A nanobody against proteasome assembly chaperone 3

A binder at this site has to deal with greasy and polar chemistry side by side. The target, proteasome assembly chaperone 3 from Nitrososphaeria, presents a helical surface where valines, isoleucines and leucines lie among glutamates and amides, next to strands rich in serine and threonine. Covering the hydrophobic side chains risks burying polar groups that then need partners.

The target sequence is: MLIEKEFTVASRSFRLRLLKYANGCVLSLSEGSEDRLAGLHLTLKQEKNLTSTTIIPDRYGEVLLEILGQILANHISGILITTLYLRSTLSSEEVSQILNNLNSILSGPTKS

The starting nanobody is: QVQLVESGGGLVQAGDSLRLSCAASGRTFGLSKMGWFRQAPGKERERVASIFLKYGYKDYADSVKGRFTISRDNAKRTLYLQMNTLKPEDTAVYYCAAAERGTYLYWGQGTQVTVSS

In silico complex, binder last:
């Protein structure tokens, strides 16, 4: 099952794509008009055990890449692959909006 | 390299609160997140809570959600775990840990928390 969401924060456009598998998922975050790959992170979630590592670091979204993996692990078990492409560094507001949109497609929590 | 020192453990009764502290020293500029882990006798070490140092995103194990709060004082480079409504099942050695690129590389010595009924 593929879930997509496009959104804009200020003048920057983003696209989330979540492809679900029986034993995990692939999440991508791309900035701009075309889908590109840059950072790559692997998370393995088995019951309560979680192991993760960054395979390809990204100078603009290294920490966000890790956070996306952690959020996935709270909702999906198995092999969780996260990749992203950003054109520049992110502000705190941009990160917050990206995470809100991810939670939206994961049927994430609506309570604060 | 990073050194972590926990404090604040002790013996309390069920329902009590404790606040753990973890002082970080050394070169902390490469850290992506910090967290609290615990290990009860005869069990595997488990994650309790984590906080990403950039953006402050927090995450908790299901067993402690709503009762424990992780926080960090950026100026003091100190990580905290506020533990409320403690249960005997929370009895464990609690470890502070710090990660680079998703991998926890630095660990404290642990502090004992004992919750009696």
């Amino acid at each position: 099952m593929l879930i997509e969401k496009e959104f804009t924060v200020a003048s920057r456009s983003f696209r989330l794509r979540l492809l679900k598998y029986a034993n995990g998922c692939v999440l991508s975050l791309s900035e701009g008009s075309e889908d590109r790959l840059a950072g790559l992170h692997l998370t393995l979630k088995q019951e309560k055990n979680l192991t993760s590592t960054t395979i390809i670091p990204d100078r603009y979204g290294e920490v966000l890449l890790e956070i996306l993996g952690q959020i996935l692990a709270n909702h999906i078990s198995g092999i969780l692959i996260t990749t992203l492409y950003l054109r520049s560094t992110l502000s705190s507001e941009e990160v917050s909006q990206i995470l809100n949109n991810l939670n939206s497609i994961l049927s994430g929590p609506t309570k604060s | 390299q990073v050194q972590l020192v926990e404090s604040g453990g002790g013996l309390v009764q069920a329902g009590d609160s404790l606040r753990l502290s973890c002082a970080a020293s050394g070169r902390t500029f490469g850290l992506s997140k910090m967290g609290w882990f615990r290990q009860a006798p005869g069990k595997e070490r488990e994650r309790v809570a984590s906080i990403f140092l950039k953006y402050g995103y927090k995450d908790y194990a299901d067993s402690v959600k709503g009762r424990f709060t992780i926080s960090r004082d950026n100026a003091k480079r100190t990580l905290y775990l506020q533990m409320n409504t403690l249960k005997p099942e929370d009895t464990a050695v609690y470890y502070c840990a710090a990660a680079e690129r998703g991998t926890y590389l630095y660990w404290g010595q642990g502090t004992q928390v004992t919750v009696s009924s």

Residues are numbered sequentially along each chain, without an antibody numbering scheme. All structures and binding changes here come from computational prediction, not measurement. Each mutant is compared with the parent sequence, meaning the best design up to that point.

The first substitution is T103F in the binder's CDR3, where the threonine only grazes the target's strand residues S52 and T53. We'd expect this mutant to bind more weakly than the parent. The ring rests against T53 and binder K33 gains a salt bridge to target E66, but binder R101 loses its backbone hydrogen bonds to T54 and E66, and binder F52 leaves V63. The bulkier side chain probably displaces the loop.

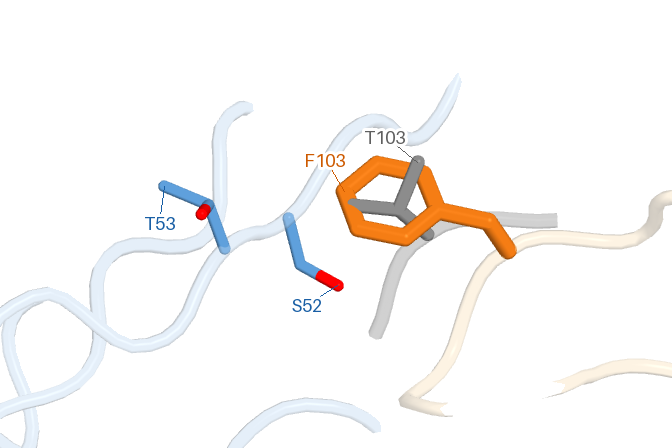
T103F beside target S52 and T53, with the old side chain gray, the new one orange and target residues blue. The close-ups each come from a single predicted structure, whose polar contacts are dashed; the discussion ignores those that don't recur across predictions.

F52N changes a CDR2 phenylalanine that lies across V63, E66, I67 and Q70 of the target helix. Introduce it and the prediction is a steep decline in binding. No reliable docking emerges, so there are no new contacts to read. Presumably a small amide cannot replace the broad nonpolar face of the ring.

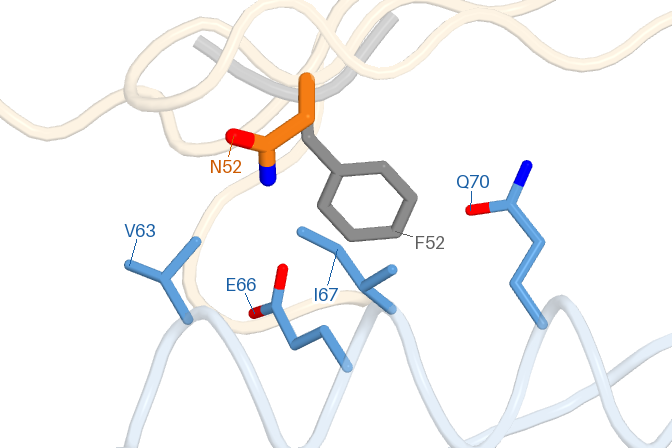
F52N with target V63, E66, I67 and Q70.

In CDR3, G102L adds a side chain to a glycine whose backbone hydrogen-bonds to target S52 and E66. The mutant is predicted to be strongly affinity-reducing, and its position on the target is uncertain. A backbone that reaches both strand and helix likely leaves little room for leucine.

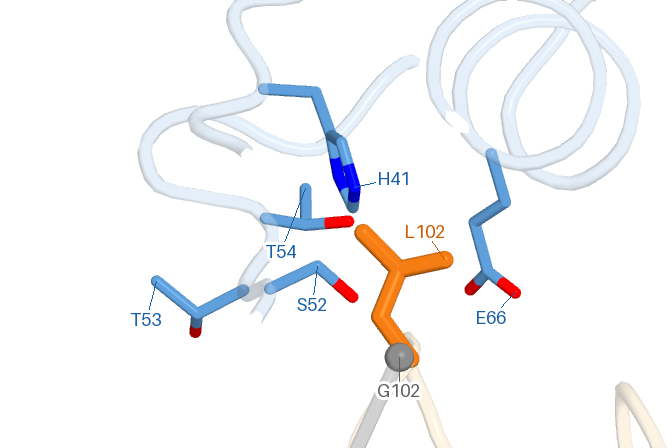
G102L laid onto the parent's pose, with target H41, S52, T53, T54 and E66.

S32Y replaces the CDR1 serine that hydrogen-bonds to target E66. In modelled binding it underperforms the parent, and no dependable arrangement of the complex is found. Tyrosine keeps a hydroxyl but carries it much farther out, probably too far for the same bond.

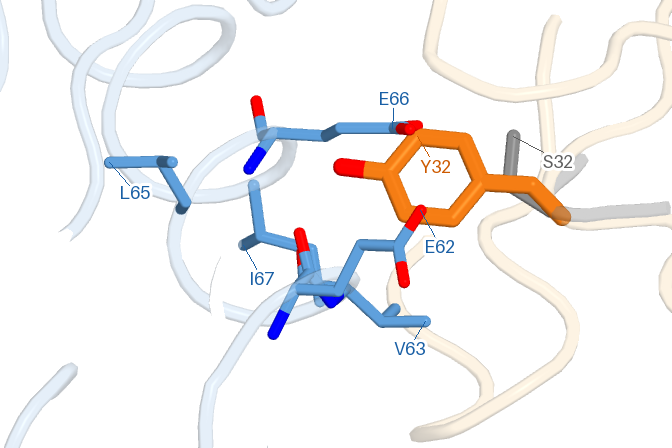
S32Y laid onto the parent's pose, with target E62, V63, L65, E66 and I67.

F52S returns to the binder's ring over the V63 to Q70 stretch of helix. The computed verdict is that it is severely destabilizing for binding, again without a trustworthy pose. Serine and asparagine both take away size and hydrophobicity, which suggests that this patch needs a nonpolar cover.

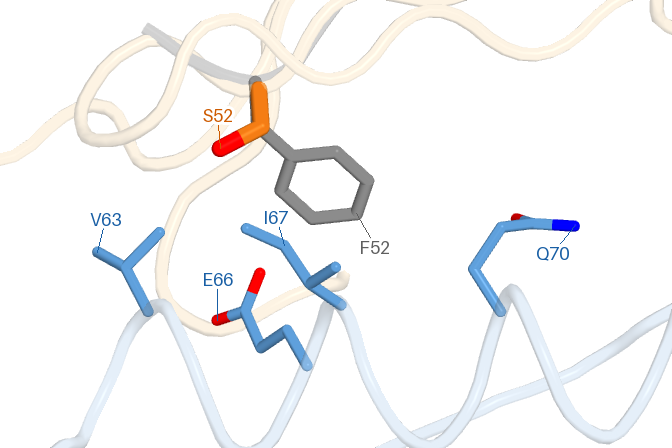
F52S laid onto the parent's pose, with target V63, E66, I67 and Q70.

K58I alters a CDR2 lysine that has no persistent contact with the target. For this mutant we'd expect stronger binding than the parent's. The isoleucine makes no lasting contact either, but in CDR3, R101 gains a further backbone hydrogen bond to target T54, and T103 gains a hydrogen bond to T53. The contacts don't explain how the effect travels, though a β-branched residue might steady the binder's own strand. K58I is carried forward.

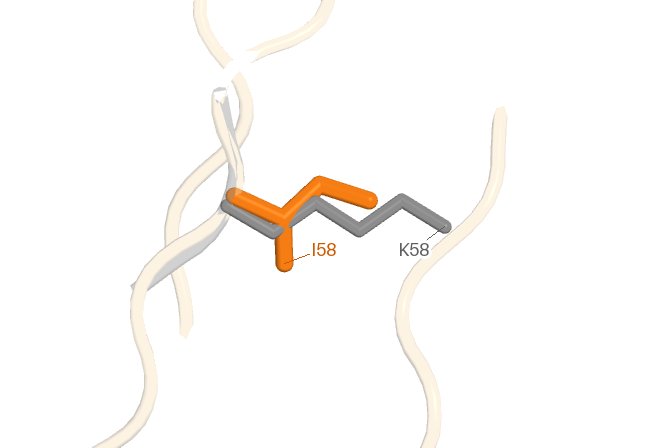
K58I, with no target residue close enough to be drawn.

S32D puts a carboxylate in place of the binder's hydroxyl next to target E66. With it comes a sharp predicted fall in binding, and the complex has no well-defined geometry. Aspartate is fairly small, so charge is the likelier trouble: it ordinarily cannot donate a hydrogen bond to glutamate and would repel it.

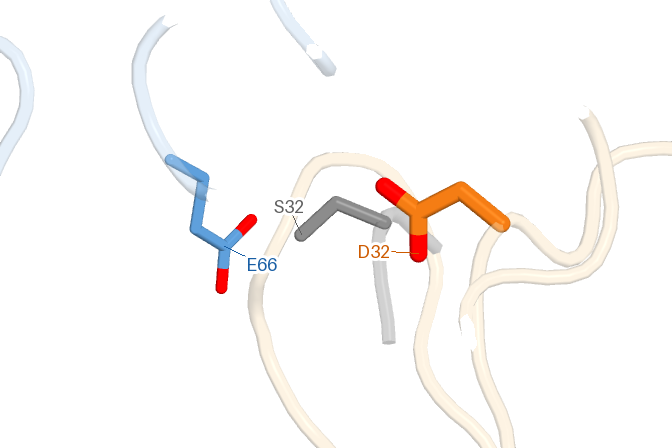
S32D with target E66.

Y55K exchanges a CDR2 tyrosine that sits against target V63 and V95. The prediction classes it as heavily affinity-reducing, with no convincing placement on the target. The valines offer nothing to compensate a charge, and a flexible lysine probably covers them less well than a ring.

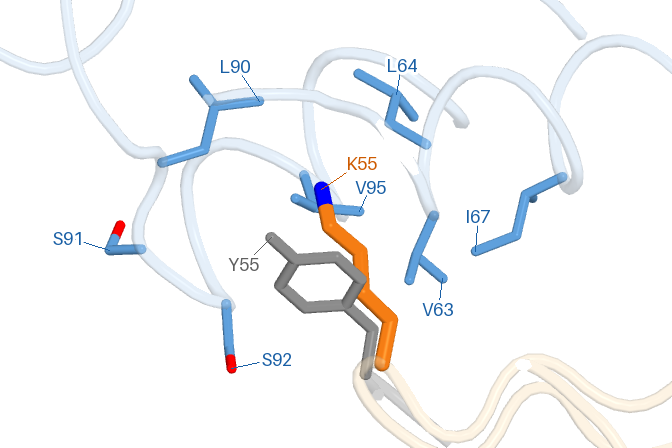
Y55K laid onto the parent's pose, with target V63, L64, I67, L90, S91, S92 and V95.

G102I revisits the CDR3 glycine whose backbone bonds to target S52 and E66. Its predicted binding falls short of the parent's. The nanobody shifts, and the isoleucine loses those bonds and meets target L50. Binder K33, R47 and F52 pick up Q70, N74 and I71 respectively, while binder S32 loses E66, framework E44 loses N49, and F52 loses V63. Isoleucine costs less than leucine did, but both results suggest that the original pose has no space for a bulky side chain here.

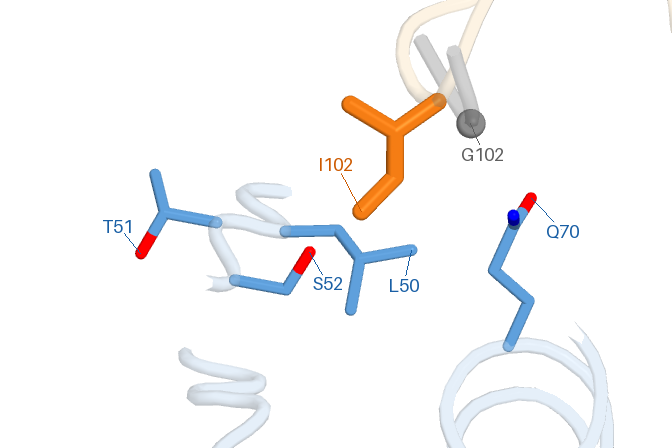
G102I with the old binder laid onto the new pose, showing target L50, T51, S52 and Q70.

R101T shortens a CDR3 arginine that lies against target P57, forms a salt bridge with E62 and pairs its backbone with T54. The change is computed to destabilize binding. Threonine only brushes E62, and the neighbouring bonds from binder G102 to S52 and from T103 to T53 disappear too. The long side chain seems to help hold the whole loop against the strand.

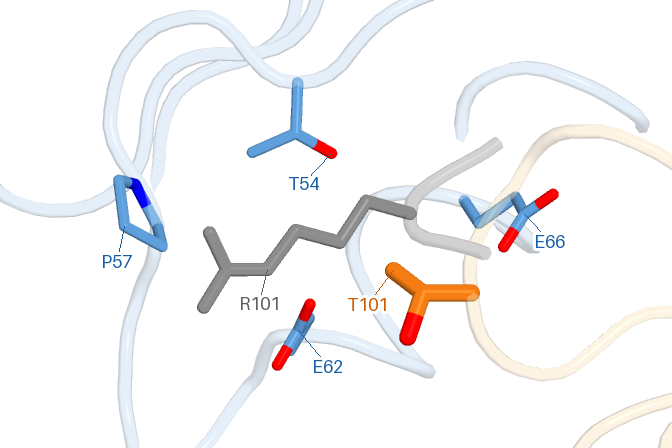
R101T with target T54, P57, E62 and E66.

R101N tries an amide in place of the same arginine, with its ties to target T54, P57 and E62. Here we'd expect much weaker binding than the parent's. Asparagine makes only glancing contact with T54, E62 and E66, and the binder also loses the E44 bond to N49, the F52 contact with V63 and the T103 bond to T53. Both replacements lack arginine's reach and charge, so we can't separate the two properties.

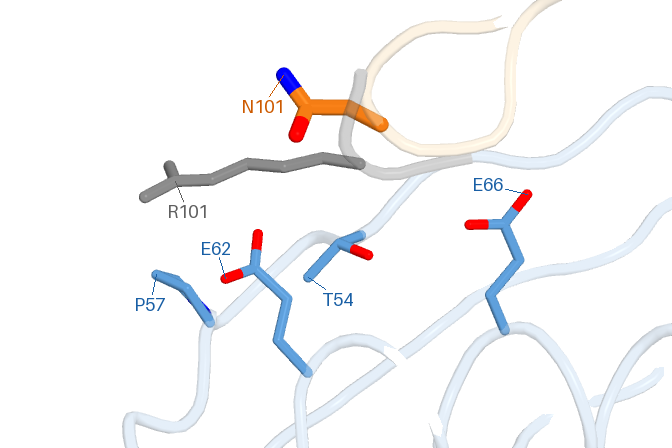
R101N with target T54, P57, E62 and E66.

L53R changes a CDR2 leucine with no consistent target contact. Introduce it and you get a predicted improvement in binding. The arginine lightly touches target E62 and V63, while binder R101 gives up its salt bridge to E62. Such light contact hardly explains the gain, although a positive charge near the acidic helix is plausibly favorable. L53R joins K58I in the parent sequence.

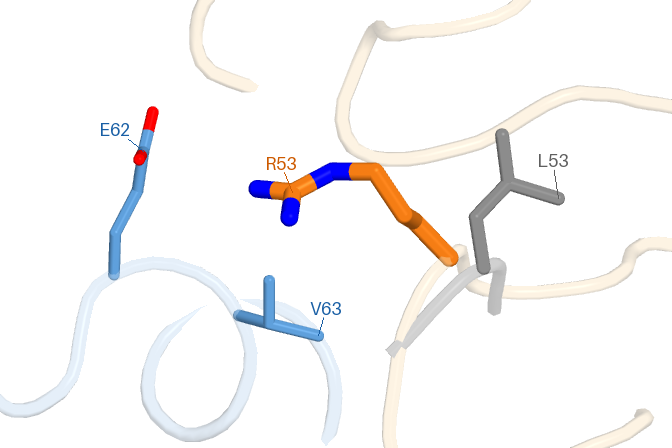
L53R with target E62 and V63.

S32Q lengthens the CDR1 residue that donates a hydrogen bond to target E66. This mutant falls in the predicted affinity-reducing class. Glutamine misses that bond and just skims V63, and a new salt bridge from binder K33 to E66 does not make up the difference. Taken with tyrosine and aspartate, this suggests that the position suits a short, neutral donor.

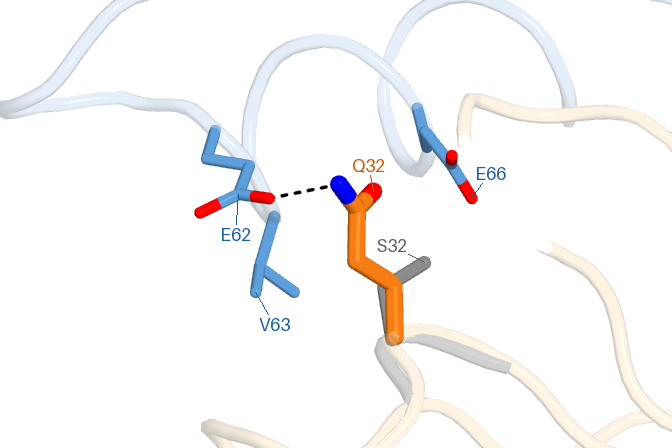
S32Q with target E62, V63 and E66.

D59T replaces a CDR2 aspartate that leans on target Q70 and, in the current parent, hydrogen-bonds to both Q70 and N74. The mutant trails the parent in modelled binding. Threonine still touches Q70 but makes neither bond. Binder Y55, Y57 and R101 add contacts with I67, Q70 and T54 respectively, yet Y57 leaves L99, G102 loses its bond to E66, and T103 loses its bond to T53. The carboxylate probably suits these amides better and helps keep the binder in register.

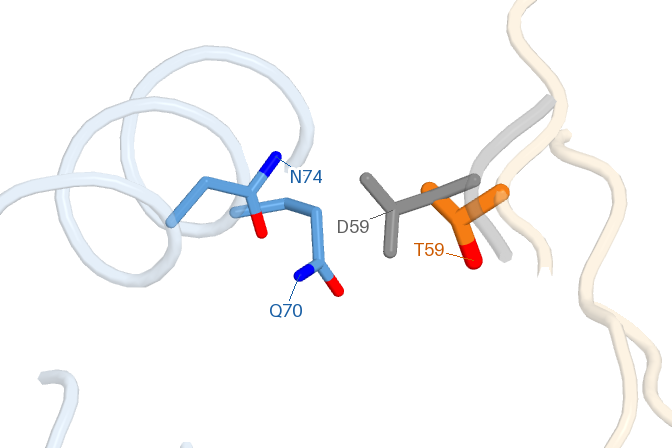
D59T with target Q70 and N74.

Y57R swaps out the CDR2 tyrosine covering target I67, I71 and L99. The prediction is a large destabilization of binding, and the nanobody cannot be placed with any assurance. Arginine is big, but it would bring a charge onto aliphatic side chains, so size alone is probably not enough.

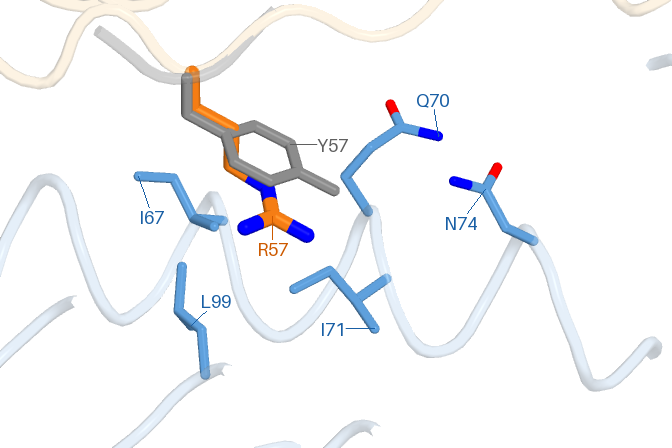
Y57R laid onto the parent's pose, with target I67, Q70, I71, N74 and L99.

K54E reverses the charge of a CDR2 lysine that rests against target V63. We'd expect it to bind more strongly than the parent. Glutamate keeps the V63 contact, presumably through its methylenes, and binder Y55 now also reaches L64. The benefit of the reversal isn't evident from the contacts, though relieving repulsion with the neighbouring R53 could help settle the loop. K54E is kept.

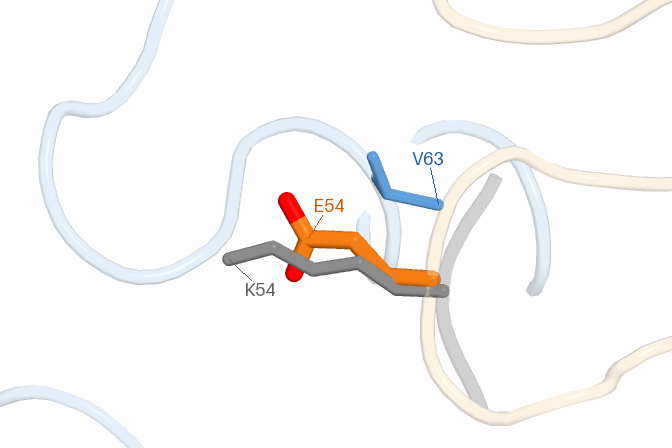
K54E with target V63.

The best design overall combines L53R, K54E and K58I, and its predicted binding is far better than that of the start. In its confidently modelled interface, binder R53 forms a salt bridge with target E62, and Y55 spreads over V63, L64, I67 and V95. The framework contributes as well, with E44 hydrogen-bonded to target N49 and E46 paired with K48.

The final sequence is: QVQLVESGGGLVQAGDSLRLSCAASGRTFGLSKMGWFRQAPGKERERVASIFREYGYIDYADSVKGRFTISRDNAKRTLYLQMNTLKPEDTAVYYCAAAERGTYLYWGQGTQVTVSS

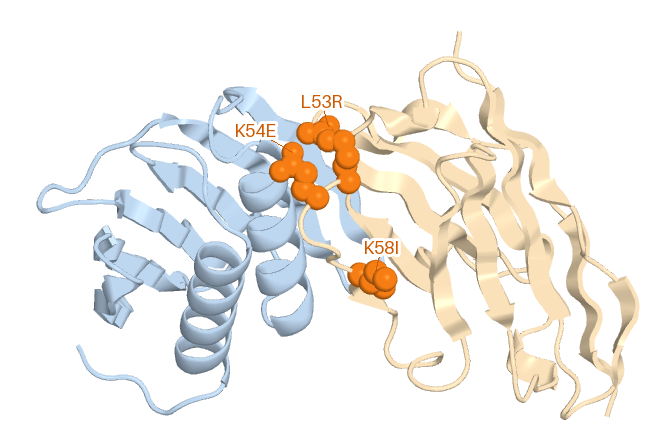
The whole final complex, with the target pale blue, the binder pale orange and side chains that differ from the start as orange spheres.

For this target, the predictions favor aromatic side chains at binder positions 52, 55 and 57, covering the hydrophobic surface formed by target V63, L64, I67, I71, V95 and L99. The polar or charged replacements tried there all carry large predicted costs. Around that core they favor a small neutral donor, serine, at 32 for E66, and aspartate at 59 for the amides of Q70 and N74.

Along the target strand from S52 to T54, they favor a close-fitting CDR3, with a long arginine at 101, glycine at 102 and a small hydroxyl-bearing threonine at 103. Shortening 101, adding bulk at 102 or 103, and putting a longer or acidic residue at 32 are the changes to avoid. The predicted gains come from the periphery of CDR2: arginine at 53 near E62, glutamate at 54 beside V63, and isoleucine at 58 away from the target, each leaving the aromatic core in place.